Scientist: A glycine, its backbone unshielded by any side chain, lies just past a helix in our target, a DUF6950 domain-containing protein from Methylobacterium.

The target sequence is: MRSPPPDTAVLLVDHLRAGSRTPFAWGTCDCALWAADWVKARCGIDPAGGLRGRYRTAIGAGRHIRRLGGFVAQVRGLMASAGFAETREPAIGDVAVVDTPVGPALAIRTRTGWAAKAERGVICAPFPVLAAWSLA

The starting nanobody is: QVQLQESGGGLVQPGGSLRLSCAASGSDVSLYTMGWYRQAPGKQRELVAAIRKNGRPGYADSVKGRFTISRDNAKNTVYLQMNSLKPEDTAVYYCTATDLDENKQYWGQGTQVTVSS

In silico complex, binder last:
């Protein structure tokens, strides 16, 4: 596993706590934007800036996803455009699209698995990875 | 609106080196995420390297340690130094500039890199 940037563990704990306390809301804090907030906070670059506030429901989010050829393809485009390279060896604090029981989500690498925003807090498990990016 | 012109492509033997240049006009490269994509015949375009507005680079796994992206703001130019070239690196290489705030991406016309014995 590659070494994460300094202070990643401390900041990640804070982000996990914030996610656990923040209600799920499409277009502001959801299964994509919670982890995109982490990318913005760590890197000063918002890969999802064009999506924030552009939808308010699951149906609205689904229209964006279907128009762009699926969630993984959409995230690949956004991350590449923001200058983040795909990796097969994600480190703690990197992000990935993972397969959860309720659908794909953008998640953050923890020591033991992947943390994703859910309707009630943050879920963390060793979800299967569909695509991952280095935030180095 | 920014315009991008690549140069520096060519034919090189395996193990050789090339330096690609991307000269920008109409806007400053420092305002964008600057990237190099490549496309081999019959394959999808892929991001090879990017340098983000804050100056930090990112590299695809296949080129990490061999390629280096850099930005010269005074010359308004982005470079891709390509070392230890392999036949698999043969592709058309495109420079891009991405304005994330406006959700716009600009592309150069591309430069051919051919790695062959």
């Amino acid at each position: 596993m590659r070494s994460p940037p300094p202070d990643t563990a401390v900041l990640l704990v804070d982000h996990l706590r914030a996610g656990s306390r923040t209600p799920f809301a499409w277009g502001t804090c959801d299964c994509a934007l919670w982890a995109a907030d982490w990318v913005k906070a760590r890197c000063g670059i918002d890969p999802a800036g064009g999506l924030r506030g552009r939808y308010r429901t699951a149906i609205g989010a689904g229209r964006h996803i279907r128009r762009l050829g699926g969630f993984v393809a959409q995230v690949r485009g956004l991350m590449a455009s923001a200058g983040f390279a795909e990796t097969r060896e994600p480190a703690i604090g990197d992000v990935a699209v993972v397969d959860t029981p309720v659908g794909p989500a953008l998640a953050i690498r923890t020591r033991t698995g992947w943390a994703a925003k859910a309707e009630r807090g943050v879920i963390c498990a060793p979800f299967p990875v569909l695509a991952a990016w280095s935030l180095a | 609106q920014v315009q991008l012109q690549e140069s520096g492509g060519g034919l090189v033997q395996p193990g050789g080196s090339l330096r690609l240049s991307c000269a920008a006009s109409g806007s400053d490269v420092s305002l964008y995420t600057m990237g190099w994509y490549r496309q081999a015949p019959g394959k999808q375009r892929e991001l090879v390297a990017a340098i983000r507005k804050n100056g930090r680079p990112g590299y695809a796994d296949s080129v990490k340690g061999r390629f280096t992206i850099s930005r010269d703001n005074a010359k308004n130019t982005v470079y891709l130094q390509m070392n230890s070239l392999k036949p698999e690196d043969t592709a058309v290489y495109y420079c891009t500039a991405t304005d994330l705030d406006e959700n716009k991406q600009y592309w150069g016309q591309g430069t051919q890199v051919t790695v062959s014995s």

How do they meet?

Colleague: All structures and binding effects here come from computation, with nothing measured at the bench. Numbering runs sequentially along each chain, without an antibody scheme. That glycine is Gly83, and binder Arg52 hydrogen-bonds to its backbone. Binder Tyr37, Leu47, Thr33, Thr98 and Leu100 cover the target's helical Ala80, Ser81 and Ala82. Each candidate is built on and compared with the baseline, the best design so far.

Scientist: What does p.Arg56Pro do in the binder's CDR2?

Colleague: It is expected to reduce affinity sharply. Arg56 only grazes target Ala136, and the proline candidate cannot be placed reliably. Proline's rigid backbone may distort the loop.

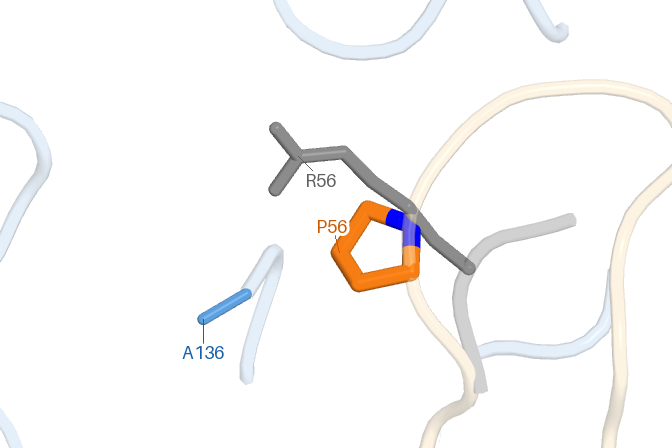
The change p.Arg56Pro near target Ala136, with the old side chain gray, the new one orange and target residues blue. Only one of the repeated predictions is pictured each time, with dashes for its possible hydrogen bonds; the description keeps to bonds found in a majority of the models.

Scientist: And p.Thr33Asn, in CDR1?

Colleague: Predicted affinity is lower. Thr33 rests against target Ala82, whereas asparagine gives no dependable pose. Its polar amide may suit that methyl group less well.

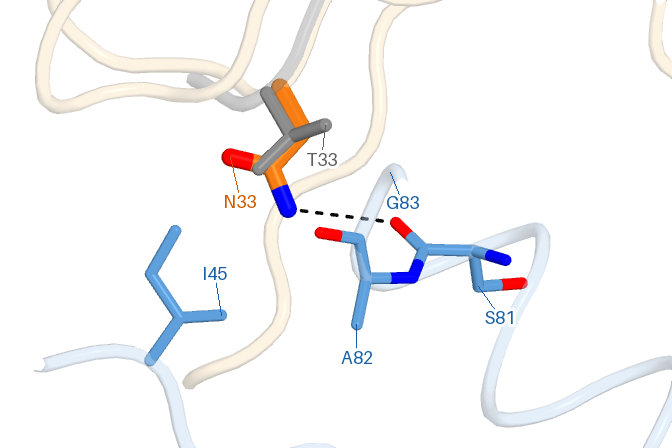
The change p.Thr33Asn with target Ile45, Ser81, Ala82 and Gly83.

Scientist: What about p.Tyr59Leu, in CDR2?

Colleague: That is expected to enhance affinity, and it becomes the baseline. Both side chains merely brush target Ala85, so the contacts don't explain the gain.

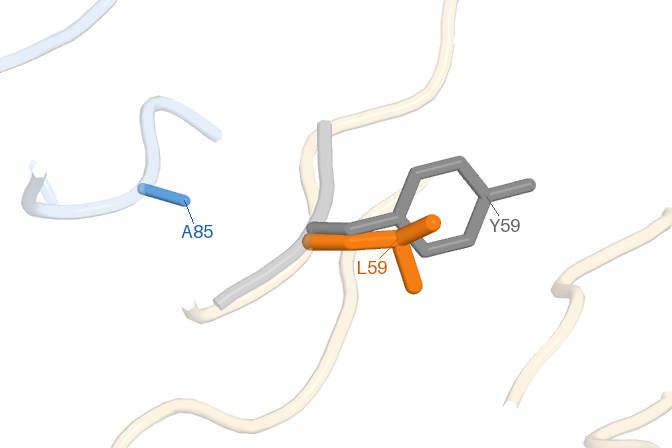
The change p.Tyr59Leu beside target Ala85.

Scientist: Next door, p.Gly58Thr?

Colleague: Predicted affinity is much lower. Gly58 lightly touches target Gly83 and Ala85; with threonine, the binding arrangement is uncertain. A branched side chain may crowd that target loop.

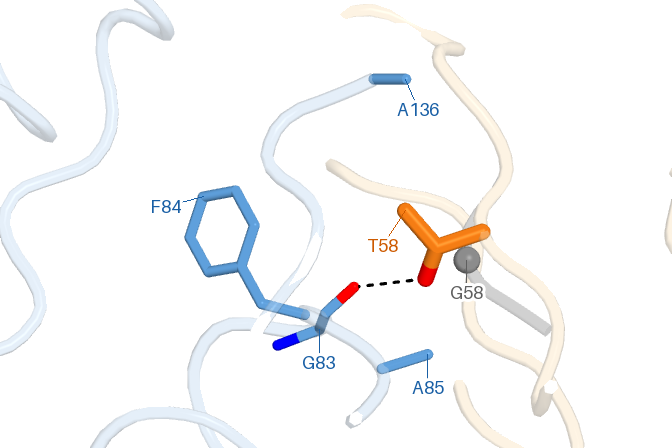
The change p.Gly58Thr with target Gly83, Phe84, Ala85 and Ala136.

Scientist: How does p.Thr98Ala fare in CDR3?

Colleague: It is expected to reduce affinity greatly. Thr98 sits against target Ser81, and the alanine candidate has no trustworthy placement. Losing a hydroxyl beside that polar residue could be the cost.

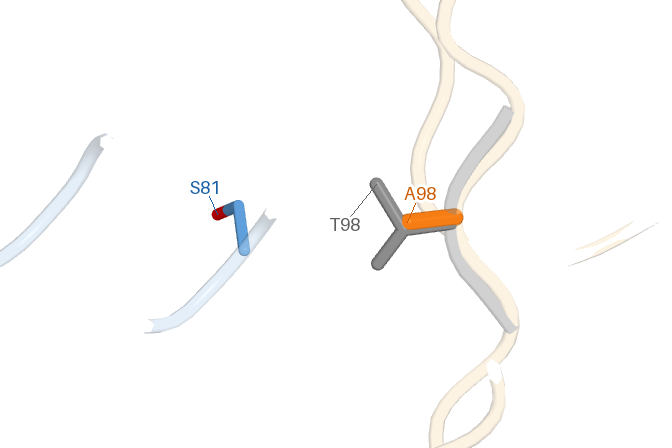
The change p.Thr98Ala, laid onto the earlier design's pose, near target Ser81.

Scientist: What happens with p.Gly58Ser?

Colleague: Predicted affinity is higher, making this the baseline. Where glycine made only glancing contact, serine hydrogen-bonds to the backbone of target Ala85, and binder Leu47 now also presses against Ala85. Serine seems to supply a hydroxyl without threonine's obstructing methyl.

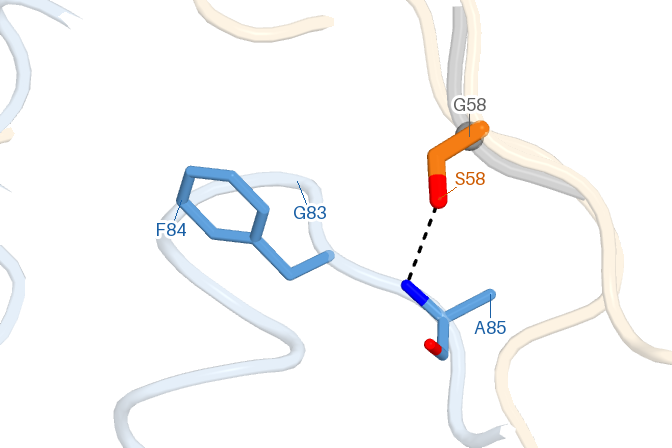
The change p.Gly58Ser with target Gly83, Phe84 and Ala85.

Scientist: And p.Asn54Met, also in CDR2?

Colleague: Predicted affinity is far lower. Asn54, initially hydrogen-bonded to the backbone of target Cys43, only skims that residue in this baseline, as does methionine. Binder Thr98 gains a hydrogen bond to the target's Ser81 backbone, and binder Leu100 gains contact with target Ile45, so the contacts leave this loss unexplained.

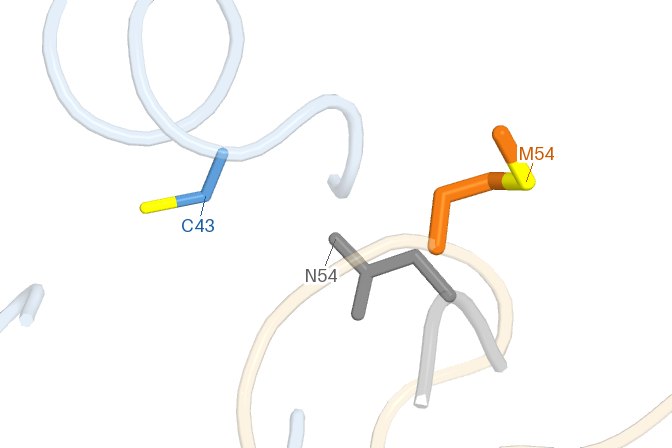
The change p.Asn54Met beside target Cys43.

Scientist: Back in CDR1, p.Thr33Leu?

Colleague: This is expected to reduce affinity substantially. Threonine's fit against target Ala82 gives way to an uncertain pose. Since polar asparagine and nonpolar leucine both fall short, size or shape probably matters here.

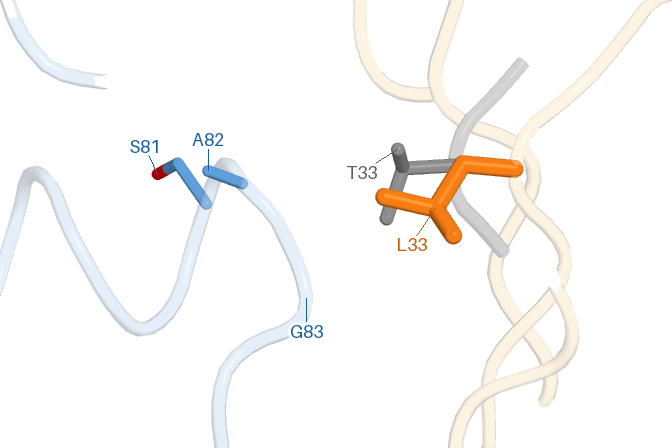
The change p.Thr33Leu with target Ser81, Ala82 and Gly83.

Scientist: What of the pair p.Asn54Thr + p.Thr98Ser?

Colleague: Together they are expected to enhance affinity, and both enter the baseline. Position 54 trades its faint touch on target Cys43 for packing against Ile45, plausibly through threonine's methyl. Ser98 keeps threonine's contact with target Ser81 and adds a hydrogen bond to its backbone. Binder Arg52, Lys53 and Leu100 also gain contact with target Ala82, Ile45 and Ser81, respectively. Neither change can be credited alone.

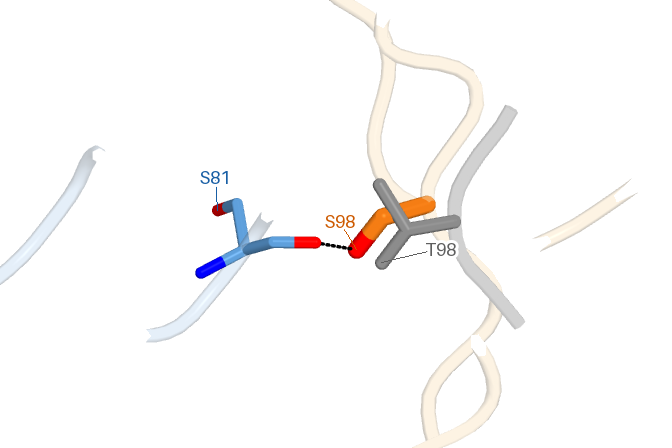
The change p.Thr98Ser beside target Ser81.

Scientist: And p.Ser58Ile + p.Leu59Ile?

Colleague: Predicted affinity is much lower, and no reliable complex emerges. Isoleucine cannot make Ser58's side-chain hydrogen bond to target Ala85, which Leu59 hardly contacts. Crowding at 58 would fit the threonine result, but the two effects aren't separated.

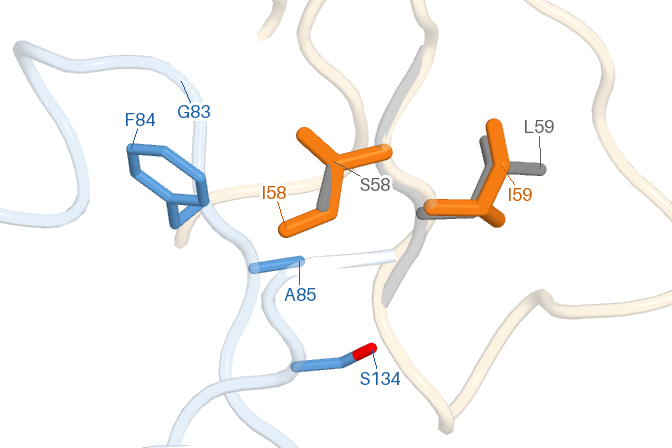
The changes p.Ser58Ile + p.Leu59Ile, laid onto the earlier design's pose, with target Gly83, Phe84, Ala85 and Ser134.

Scientist: How about p.Val29Ile + p.Gln105Leu, in CDR1 and CDR3?

Colleague: They are expected to reduce affinity steeply. Val29 has no consistent target contact, Gln105 just grazes target Ser81, and the candidate's placement is unresolved. Those contacts offer no clear cause.

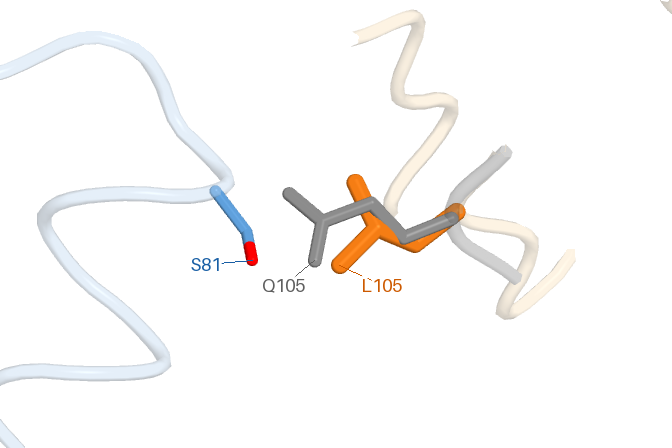
The change p.Gln105Leu, laid onto the earlier design's pose, near target Ser81.

Scientist: What does p.Ser98Ile do?

Colleague: Predicted affinity is far lower. Serine's hydroxyl suits the backbone of target Ser81; isoleucine substitutes nonpolar bulk and yields no convincing pose. Both the bulk and the missing hydroxyl may contribute.

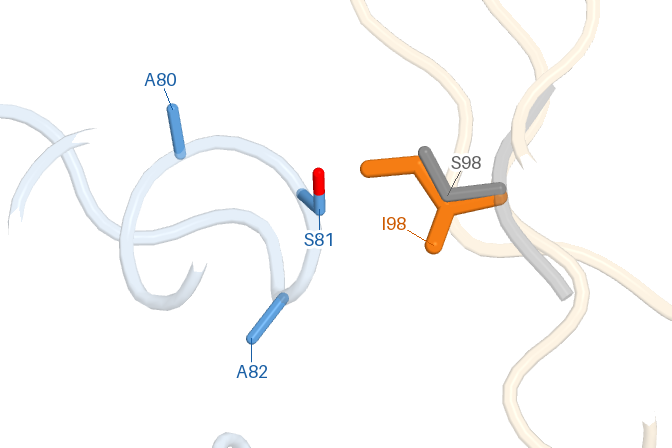
The change p.Ser98Ile, laid onto the earlier design's pose, with target Ala80, Ser81 and Ala82.

Scientist: Further along CDR3, p.Leu100Glu?

Colleague: It is expected to reduce affinity. Leucine lies against target Ser81 and Ala82, while glutamate only brushes Ile45, Asp46, Gly49 and Gly50. Binder Ser98 also loses its hydrogen bond to Ser81. A carboxylate probably replaces nonpolar packing poorly, especially near acidic Asp46.

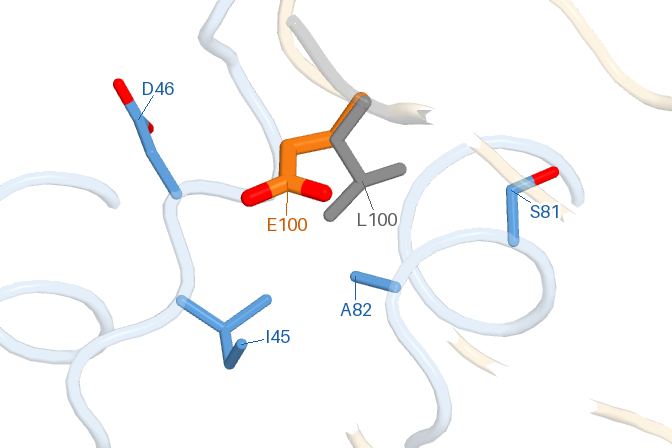
The change p.Leu100Glu with target Ile45, Asp46, Ser81 and Ala82.

Scientist: And p.Leu100Val?

Colleague: Predicted affinity is essentially unchanged, so leucine stays. Valine keeps contact with target Ala82, swaps Ser81 for Ile45 and Pro47, and forms a backbone-to-backbone hydrogen bond with target Gly50. However, binder Lys53 and Thr54 lose their packing against Ile45, perhaps cancelling the gains.

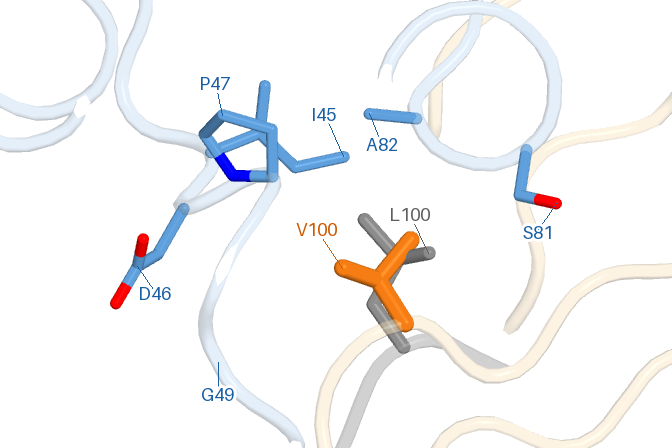
The change p.Leu100Val with target Ile45, Pro47, Ser81, Ala82 and nearby residues.

Scientist: What about the reversal p.Ser58Gly?

Colleague: That is expected to reduce affinity. The hydrogen bond to target Ala85 disappears, leaving faint contacts with Gly83 and Ala85. This supports a role for serine's hydroxyl.

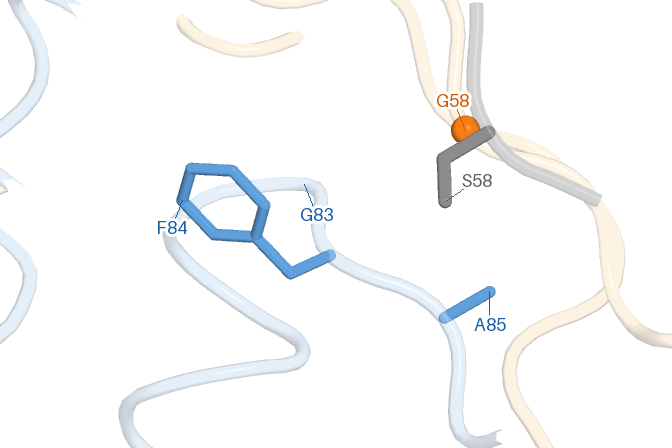
The change p.Ser58Gly with target Gly83, Phe84 and Ala85.

Scientist: And p.Ser98Leu?

Colleague: Predicted affinity is much lower, with the pose in doubt. Leucine's side chain cannot reproduce serine's hydrogen bond to target Ser81. Small alanine also did badly here, so the absent hydroxyl looks like the common factor.

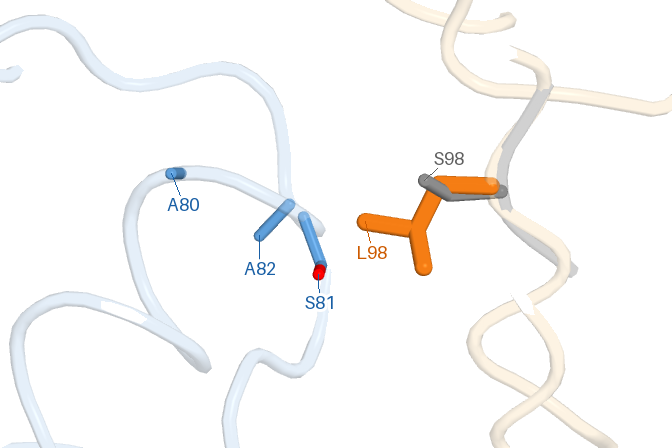
The change p.Ser98Leu, laid onto the earlier design's pose, with target Ala80, Ser81 and Ala82.

Scientist: How does the reversal p.Leu59Tyr fare?

Colleague: It is expected to leave affinity about the same, and leucine is retained. Either residue scarcely reaches target Ala85. Leucine's earlier advantage doesn't show in this baseline, and the contacts don't say why.

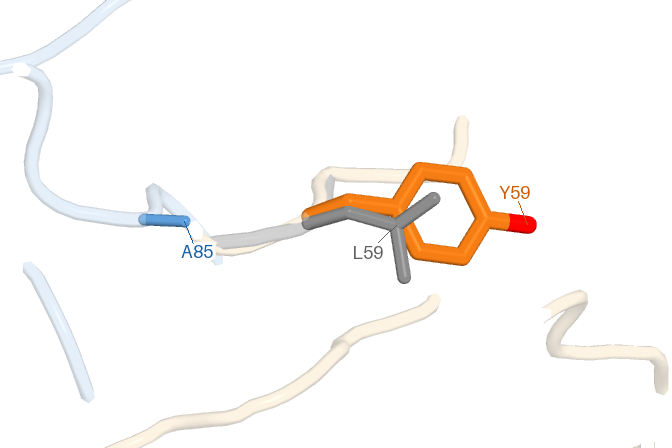
The change p.Leu59Tyr beside target Ala85.

Scientist: Which design is best overall?

Colleague: The one carrying p.Asn54Thr + p.Gly58Ser + p.Tyr59Leu + p.Thr98Ser. Its predicted affinity is far higher than the starting nanobody's, though confidence in the modelled interface is moderate.

Its sequence is: QVQLQESGGGLVQPGGSLRLSCAASGSDVSLYTMGWYRQAPGKQRELVAAIRKTGRPSLADSVKGRFTISRDNAKNTVYLQMNSLKPEDTAVYYCTASDLDENKQYWGQGTQVTVSS

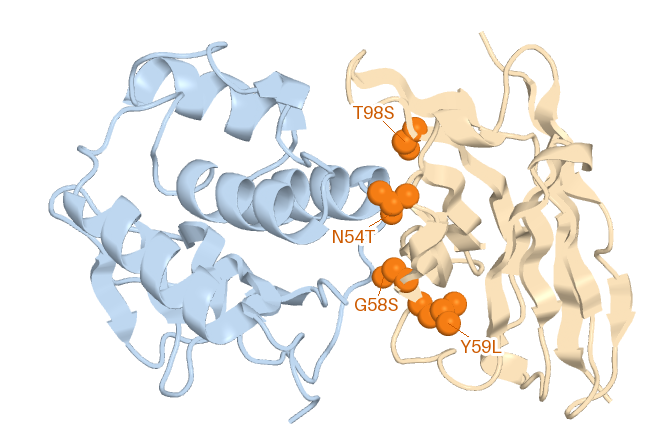
The whole final complex, with the target pale blue, the binder pale orange and side chains differing from the start as orange spheres.

Scientist: So what does this target want from a binder?

Colleague: The predictions favor hydrogen bonds to its exposed backbone, surrounded by close packing. Binder Arg52 bonds to target Gly83 and Ala136, Ser58 to Ala85, Ser98 to Ser81, and Asp61 to Arg88, as well as to Thr87's side chain. Binder Tyr37 and Leu47 cover target Ala80, and binder Ala50 covers Gly83, although these three, like Arg52 and Asp61, go unvaried.

Among the varied binder positions, the predictions favor serine at 58, a small hydroxyl-bearing residue at 98, threonine at 33, and nonpolar leucine or valine at 100. Thr54 against target Ile45 is supported only together with Ser98, while 59 accepts leucine or tyrosine. They argue against branching at 58, nonpolar residues at 98, larger ones at 33, methionine at 54, proline at 56 and glutamate at 100.